The target is a bacterial PaaI family thioesterase.

Target sequence: MVAVESGRIRMRLSLRPEHLAPNGFLHAAVMITLADTACGYGALANLPQGASNFTTVELKCNFLGTARDGAIACDATPVHLGRSTQVWDAEVRDEASGQRLAMFRCTQLVLWPRS

Starting nanobody, numbered sequentially along the chain: QVQLQESGGGLVQAGGSLRLSCAASERISSFASVGWFRQGPGKEREFAAAIIWINGRTYYADSVKGRFTISRDNDKNTVYLQMNSLKPDDTAVYYCAAEHYIELNLEFKEEDMDYWGQGTQVTVSS

A model of the two together, with the target as the first chain:
């Protein structure tokens, strides 16, 4: 088990032109990708002993802003770390300004080895 | 204030080995990644190796793959760089660096590092 301070996972993405939609706004899917990845690292680091993996069964994202350059940063935190399920929250922010760009929650199903 | 302190540098003959250590003033597990950069004579500082704290995965520059191994010791709050099969081109000041946020694309860029050590000299003689 990897110890993460307060259970928080921190990830970022330096923005490139391909991350922008044709209208010049950040692709919604890019923010989802960052948040989902951060939550996934959290889930793996917090699997119950004996569990083999996880899979995501639900996610929701509310988009509150955009960014066009610089970087976006994501902090993921656990909401529920159960034997069968985990729930993770993540927040995506503009790295430079701190402006919140998205709120994200997902539910992971904990996978157990067959015997 | 976060401080990183390298040790273990020195003079070694080509083909030899050294192990560098990086100790942190805060728990190293609070960083998203910890790694090593190096700056050879007349060269720009370049990435060498990194370890992602949460999952223990390691990443290496092509120039050091297979020869260098990065590892960690949570109890000692320390990250190590084991350097084997050293070549004169490995002569450089080696810097420990840490960042709070892992780049999604796993690019370890000098400008993204939040903290730097003072550096330790490694000299590989032919």
């Amino acid at each position: 088990m990897v110890a993460v301070e307060s259970g928080r996972i921190r990830m970022r993405l330096s923005l490139r032109p391909e991350h922008l939609a044709p209208n010049g706004f950040l692709h919604a899917a890019v923010m989802i990708t960052l948040a989902d990845t951060a939550c996934g690292y959290g889930a793996l680091a917090n699997l119950p002993q004996g569990a083999s993996n996880f899979t995501t069964v639900e996610l929701k994202c509310n988009f509150l802003g955009t960014a066009r350059d610089g970087a976006i940063a994501c902090d993921a935190t656990p909401v529920h770390l159960g034997r069968s399920t985990q729930v993770w929250d993540a927040e995506v922010r503009d790295e430079a300004s701190g402006q919140r760009l998205a709120m994200f929650r997902c539910t992971q199903l904990v996978l157990w080895p067959r015997s | 204030q976060v401080q990183l302190q390298e040790s273990g540098g020195g003079l070694v003959q080509a083909g030899g080995s050294l192990r560098l250590s990086c100790a942190a003033s805060e728990r190293i597990s609070s960083f998203a990644s910890v790694g090593w950069f190096r700056q050879g004579p007349g060269k720009e500082r370049e990435f060498a190796a990194a370890i992602i704290w949460i999952n223990g995965r390691t990443y290496y520059a092509d120039s050091v793959k297979g020869r260098f191994t990065i590892s960690r010791d949570n109890d000692k709050n320390t990250v190590y760089l084991q350097m084997n099969s050293l070549k004169p081109d490995d002569t450089a000041v080696y810097y420990c660096a840490a960042e709070h946020y892992i780049e999604l694309n796993l690019e370890f860029k000098e400008e993204d590092m939040d903290y730097w050590g003072q550096g330790t000299q490694v000299t590989v003689s032919s």

All structures and effects described here come from computation, not from experiment.

Here Y101Q and N105I are examined in the binder's CDR3. Y101 rests against target R10, M11, R12, A73 and D75 and hydrogen-bonds to D75, while N105 grazes target L13. Predicted binding is essentially unaffected, and the starting design remains the parent. Q101 keeps only R10 and R12, but I105 settles against L13 and binder E107 gains a salt bridge to target R16, so gains may offset losses.

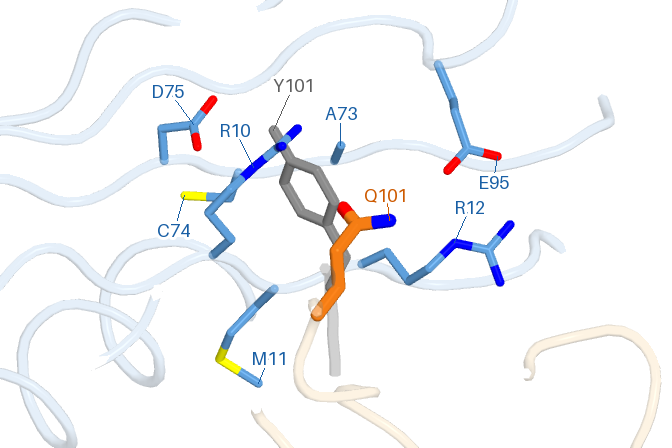
Y101Q near target R10, R12 and D75, with the old side chain gray, the new one orange and target residues blue. Dashes in these pictures mark polar contacts in a single prediction; the text follows the consensus of the predictions, so the two can differ.

The next variant combines E103F and L104F. Binder E103 forms a salt bridge with target R12 and hydrogen-bonds to S14, while L104 contacts target L13, L34 and T37. Under these mutations, the interface is expected to become much weaker. No reliable pose emerges. Lost polar contacts or crowding by the adjacent rings could be responsible.

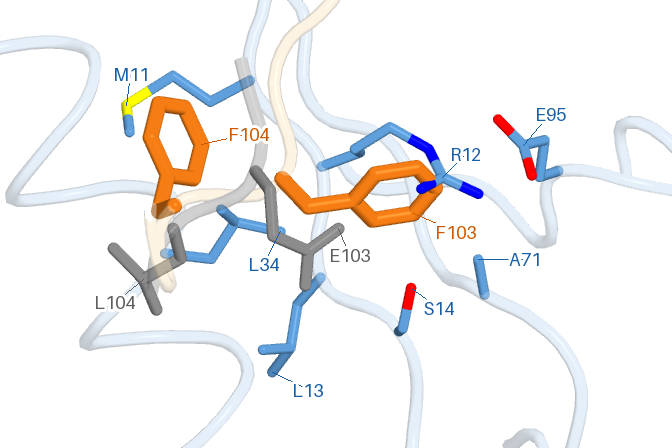
E103F and L104F, overlaid on the parent's pose, near target R12, L13, S14 and L34.

Y101W and L104V alter the binder side chains lying against target R10 to R12 and against L13, L34 and T37, respectively. In the prediction, this variant falls far below the parent and has no dependable placement. Tryptophan may be too bulky for its site, or valine too short to reach the target helix bearing L34 and T37.

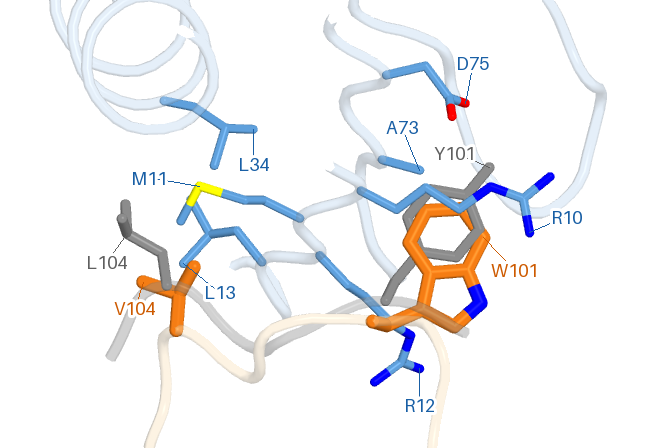
Y101W and L104V among target R10, R12, L13, L34 and D75.

I54V shortens a CDR2 residue touching target I9, Y41 and A45, and E103Q removes the charge paired with target R12. Carrying both, the binder is predicted to attach more firmly, and this variant becomes the parent. The pose shifts: V54 contacts I9, Q103 lies against R12, and binder Y101 hydrogen-bonds to target R10 instead of D75. The salt bridge at 103 thus appears dispensable, and the new seating may explain the gain, although neither mutation is isolated.

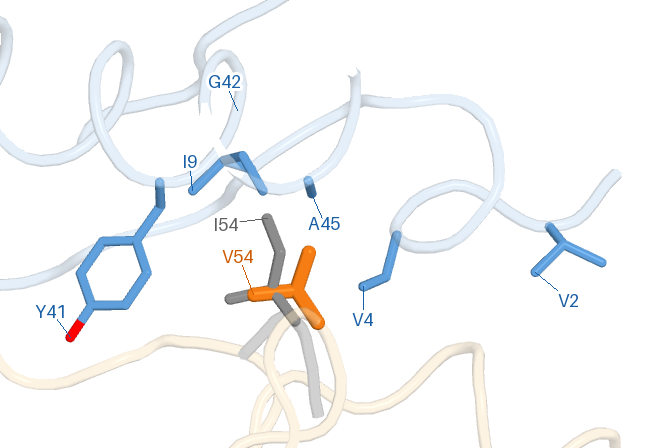
I54V beside target I9, Y41 and A45.

F31Y changes a CDR1 residue with no persistent contact, and Y101N replaces the ring lying along target R10, M11, R12 and A73. After these mutations, predicted affinity is lower. Y31 only brushes the target's N-terminal region, while N101 loses A73 and the hydrogen bond to R10, suggesting that asparagine is too short here.

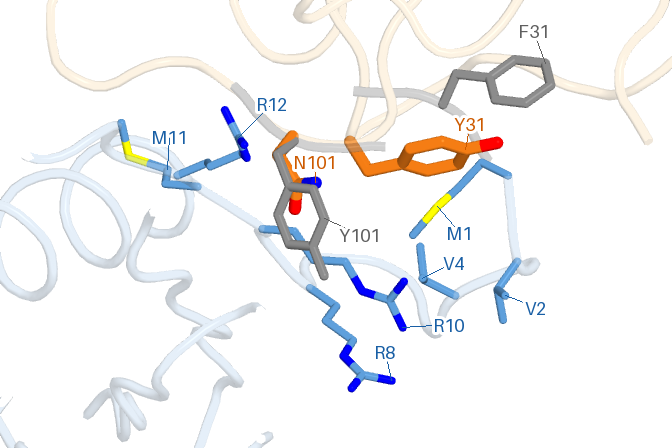
Y101N and F31Y near target M1, V4, R8, R10 and R12.

Here Y101E is examined with I102S. Next to the Y101 ring, binder I102 forms backbone hydrogen bonds with target R10 and R12 and rests its side chain on M11 and Y41. Modelled binding is greatly diminished, with no credible pose. Removing both large side chains probably strips away the packing that supports this strand-like pairing.

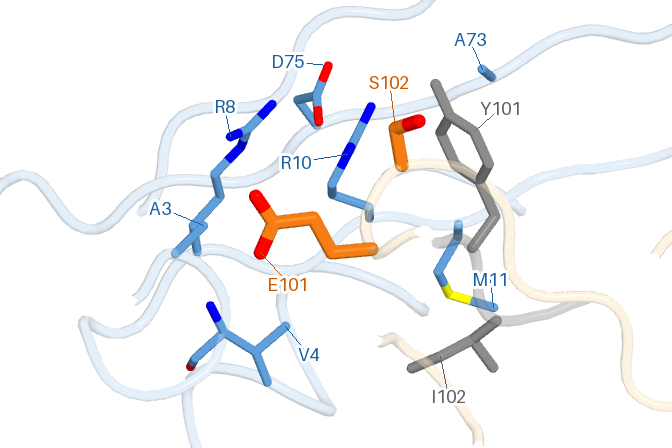
Y101E and I102S, overlaid on the parent's pose, near target R10, M11, A73 and D75.

I102M changes the side chain against target M11 and Y41, and D112E lengthens the CDR3 acid paired with target R12. Under this pair, the computed interface becomes weaker. M102 preserves isoleucine's contacts, whereas E112 trades the salt bridge for a hydrogen bond to target S14. The lost charge pair is a plausible cause, though methionine's flexibility may also cost something.

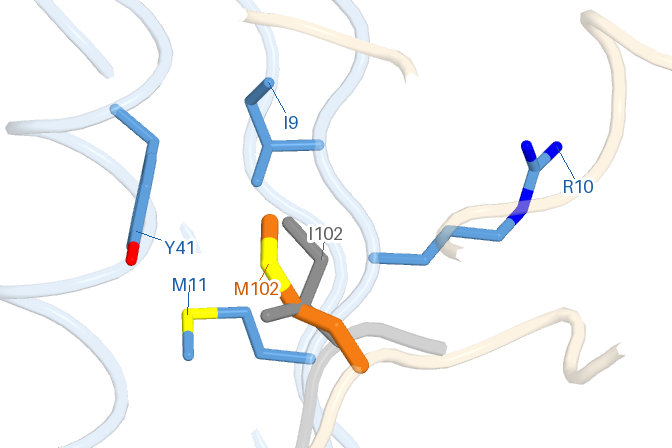
I102M beside target I9, R10, M11 and Y41.

S33A affects a CDR1 residue without stable contacts, and N55S shortens a CDR2 residue resting on target Y41. The variant is predicted to underperform the parent. A33 stays out of contact and S55 still touches Y41, so the contacts offer no clear explanation.

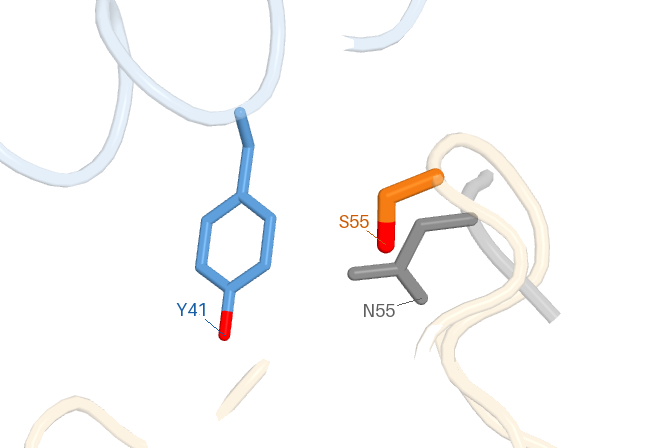
N55S beside target Y41.

N55R enlarges the binder residue on target Y41, and Y101F removes the hydroxyl from the residue hydrogen-bonded to target R10. Carrying these, the binder is expected to attach less firmly. F101 retains the ring's packing but not the hydrogen bond. R55 moves to target L44 and binder V54 loses target I9, so a displaced CDR2 may contribute.

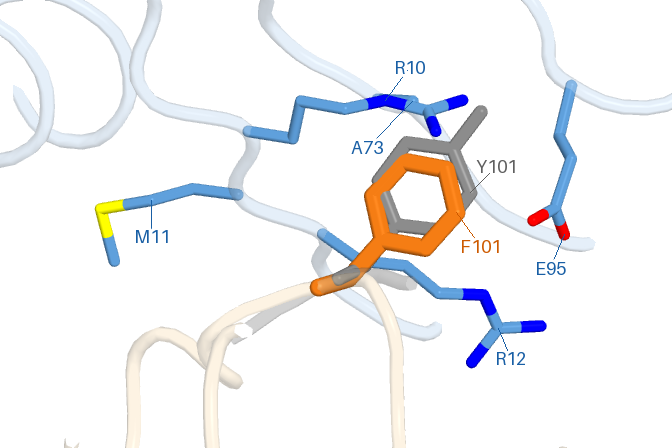
Y101F among target R10, M11, R12 and A73.

R27Q and S29G both lie in CDR1, where R27 has no lasting contact and S29 skims target V2 and V4. After both mutations, predicted affinity is about the same, and the parent is retained. Neither new residue engages the target. The hydrogen bond from binder Y101 to target R10 also disappears, suggesting that it matters little.

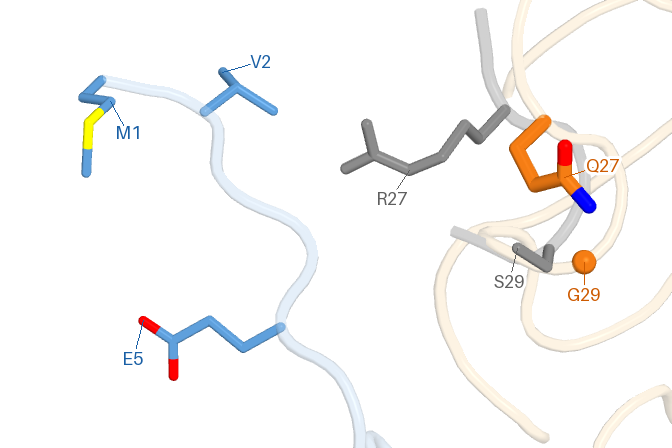
S29G and R27Q near target M1, V2 and E5.

Here A32E and L104G are examined. Binder A32 makes no consistent contact, while L104 sits between target strand residues M11 and L13 and helix residues T33, L34 and T37. Predicted binding is sharply diminished, and the pose is uncertain. Glycine would leave this largely nonpolar site empty and loosen the loop, although the added charge at 32 could also interfere.

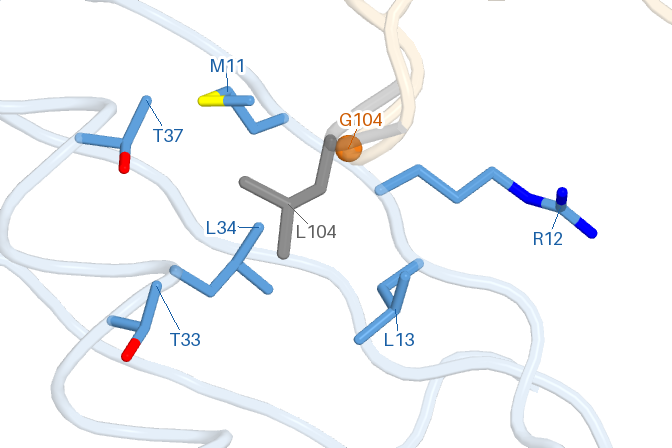
L104G among target M11, L13, T33, L34 and T37.

L104Y places an aromatic ring where leucine bridges that target strand and helix, and N105D changes its noncontacting neighbor. Under these mutations, the modelled interface becomes stronger, and the variant is the new parent. Y104 keeps leucine's partners and its backbone hydrogen bond to target R12, binder Q103 gains a hydrogen bond to R12, and D105 makes no regular contact. Tyrosine may fill the site better, but an indirect effect of D105 is possible. The earlier loss with F104 may therefore reflect E103F or the missing hydroxyl rather than ring size.

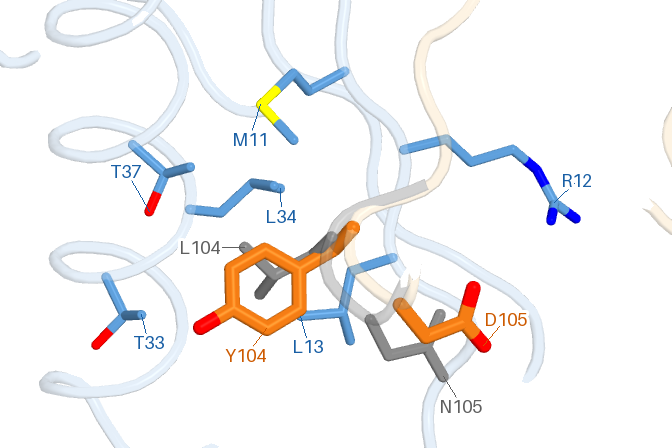
L104Y and N105D near target M11, L13, T33, L34 and T37.

N55S, at the contact with target Y41, is now paired with E99D, at a CDR3 position that does not steadily touch the target. This binder is computed to underperform the parent. Contacts at both positions are unchanged. Because both N55S variants lose ground, asparagine probably suits Y41 better, though serine is never tested alone.

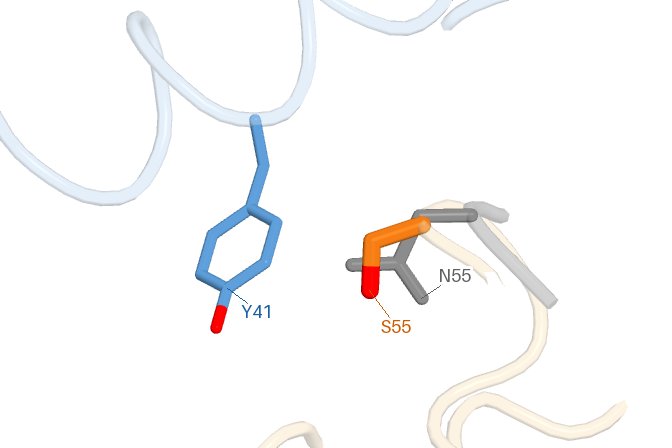
N55S next to target Y41.

V54N makes the binder residue against target I9 and Y41 polar, and D112Y replaces the acid paired with target R12. Carrying them, the binder is predicted to attach far less firmly. N54 keeps I9 and hydrogen-bonds to the target's R8 backbone but loses Y41, while Y112 merely grazes R12 and S14. The new hydrogen bond apparently cannot replace the nonpolar packing and the salt bridge.

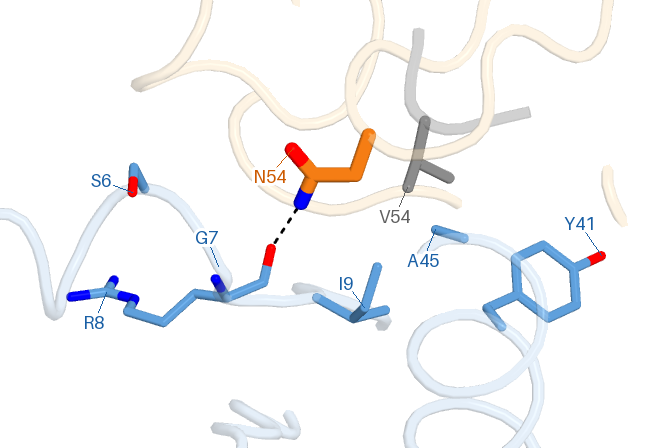
V54N near target R8, I9, Y41 and A45.

R27T alters a noncontacting CDR1 residue, and Y104D replaces the ring lodged among target M11, L13, T33, L34 and T37. After these mutations, predicted affinity is much lower, and no convincing pose is found. Burying a short, charged side chain in this site is the likely penalty.

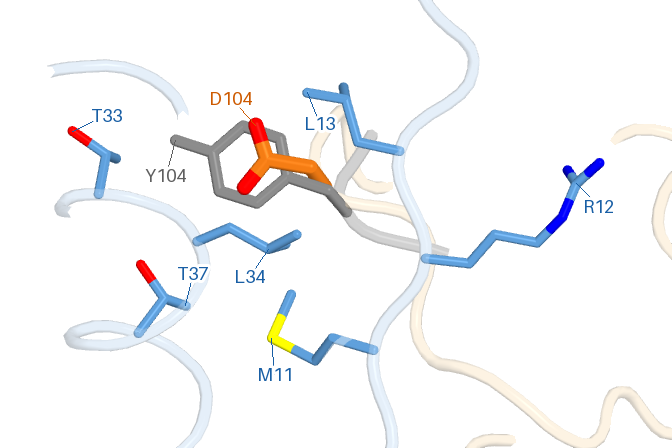
Y104D among target M11, L13, T33, L34 and T37.

The best design carries I54V, E103Q, L104Y and N105D. It is predicted to bind far better than the starting nanobody, with moderate confidence in the modelled interface.

Final sequence: QVQLQESGGGLVQAGGSLRLSCAASERISSFASVGWFRQGPGKEREFAAAIIWVNGRTYYADSVKGRFTISRDNDKNTVYLQMNSLKPDDTAVYYCAAEHYIQYDLEFKEEDMDYWGQGTQVTVSS

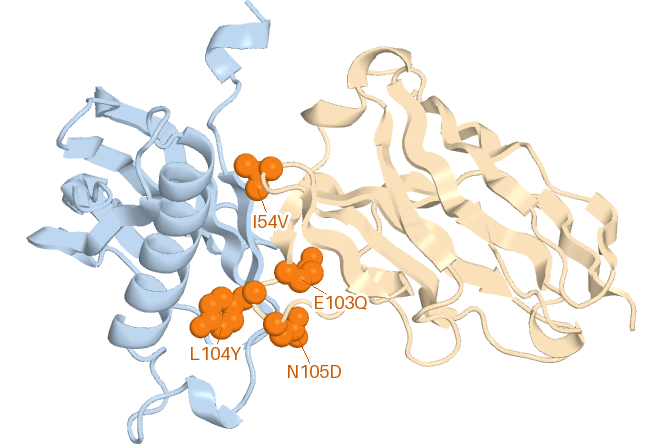
The final complex, with the target pale blue, the binder pale orange and side chains differing from the start as orange spheres.

The predictions favor a CDR3 whose backbone at 102 and 104 pairs with the target strand at R10 and R12. Binder position 104 does best with tyrosine, or otherwise leucine, reaching across target M11, L13, T33, L34 and T37. Isoleucine is preferred at 102 against target M11 and Y41, and tyrosine at 101, although glutamine is tolerated there alongside I105. Target R12 is best served by neutral glutamine at 103 and a salt bridge from aspartate at 112. In CDR2, valine at 54 and asparagine at 55 suit target I9 and Y41, while CDR1 positions 27 and 29 appear permissive.

The predictions disfavor small or charged residues at 104, replacing D112 or N55, a polar residue at 54, and the pairs Y101E with I102S and E103F with L104F. Because every variant carries two mutations, these single-position preferences remain inferences.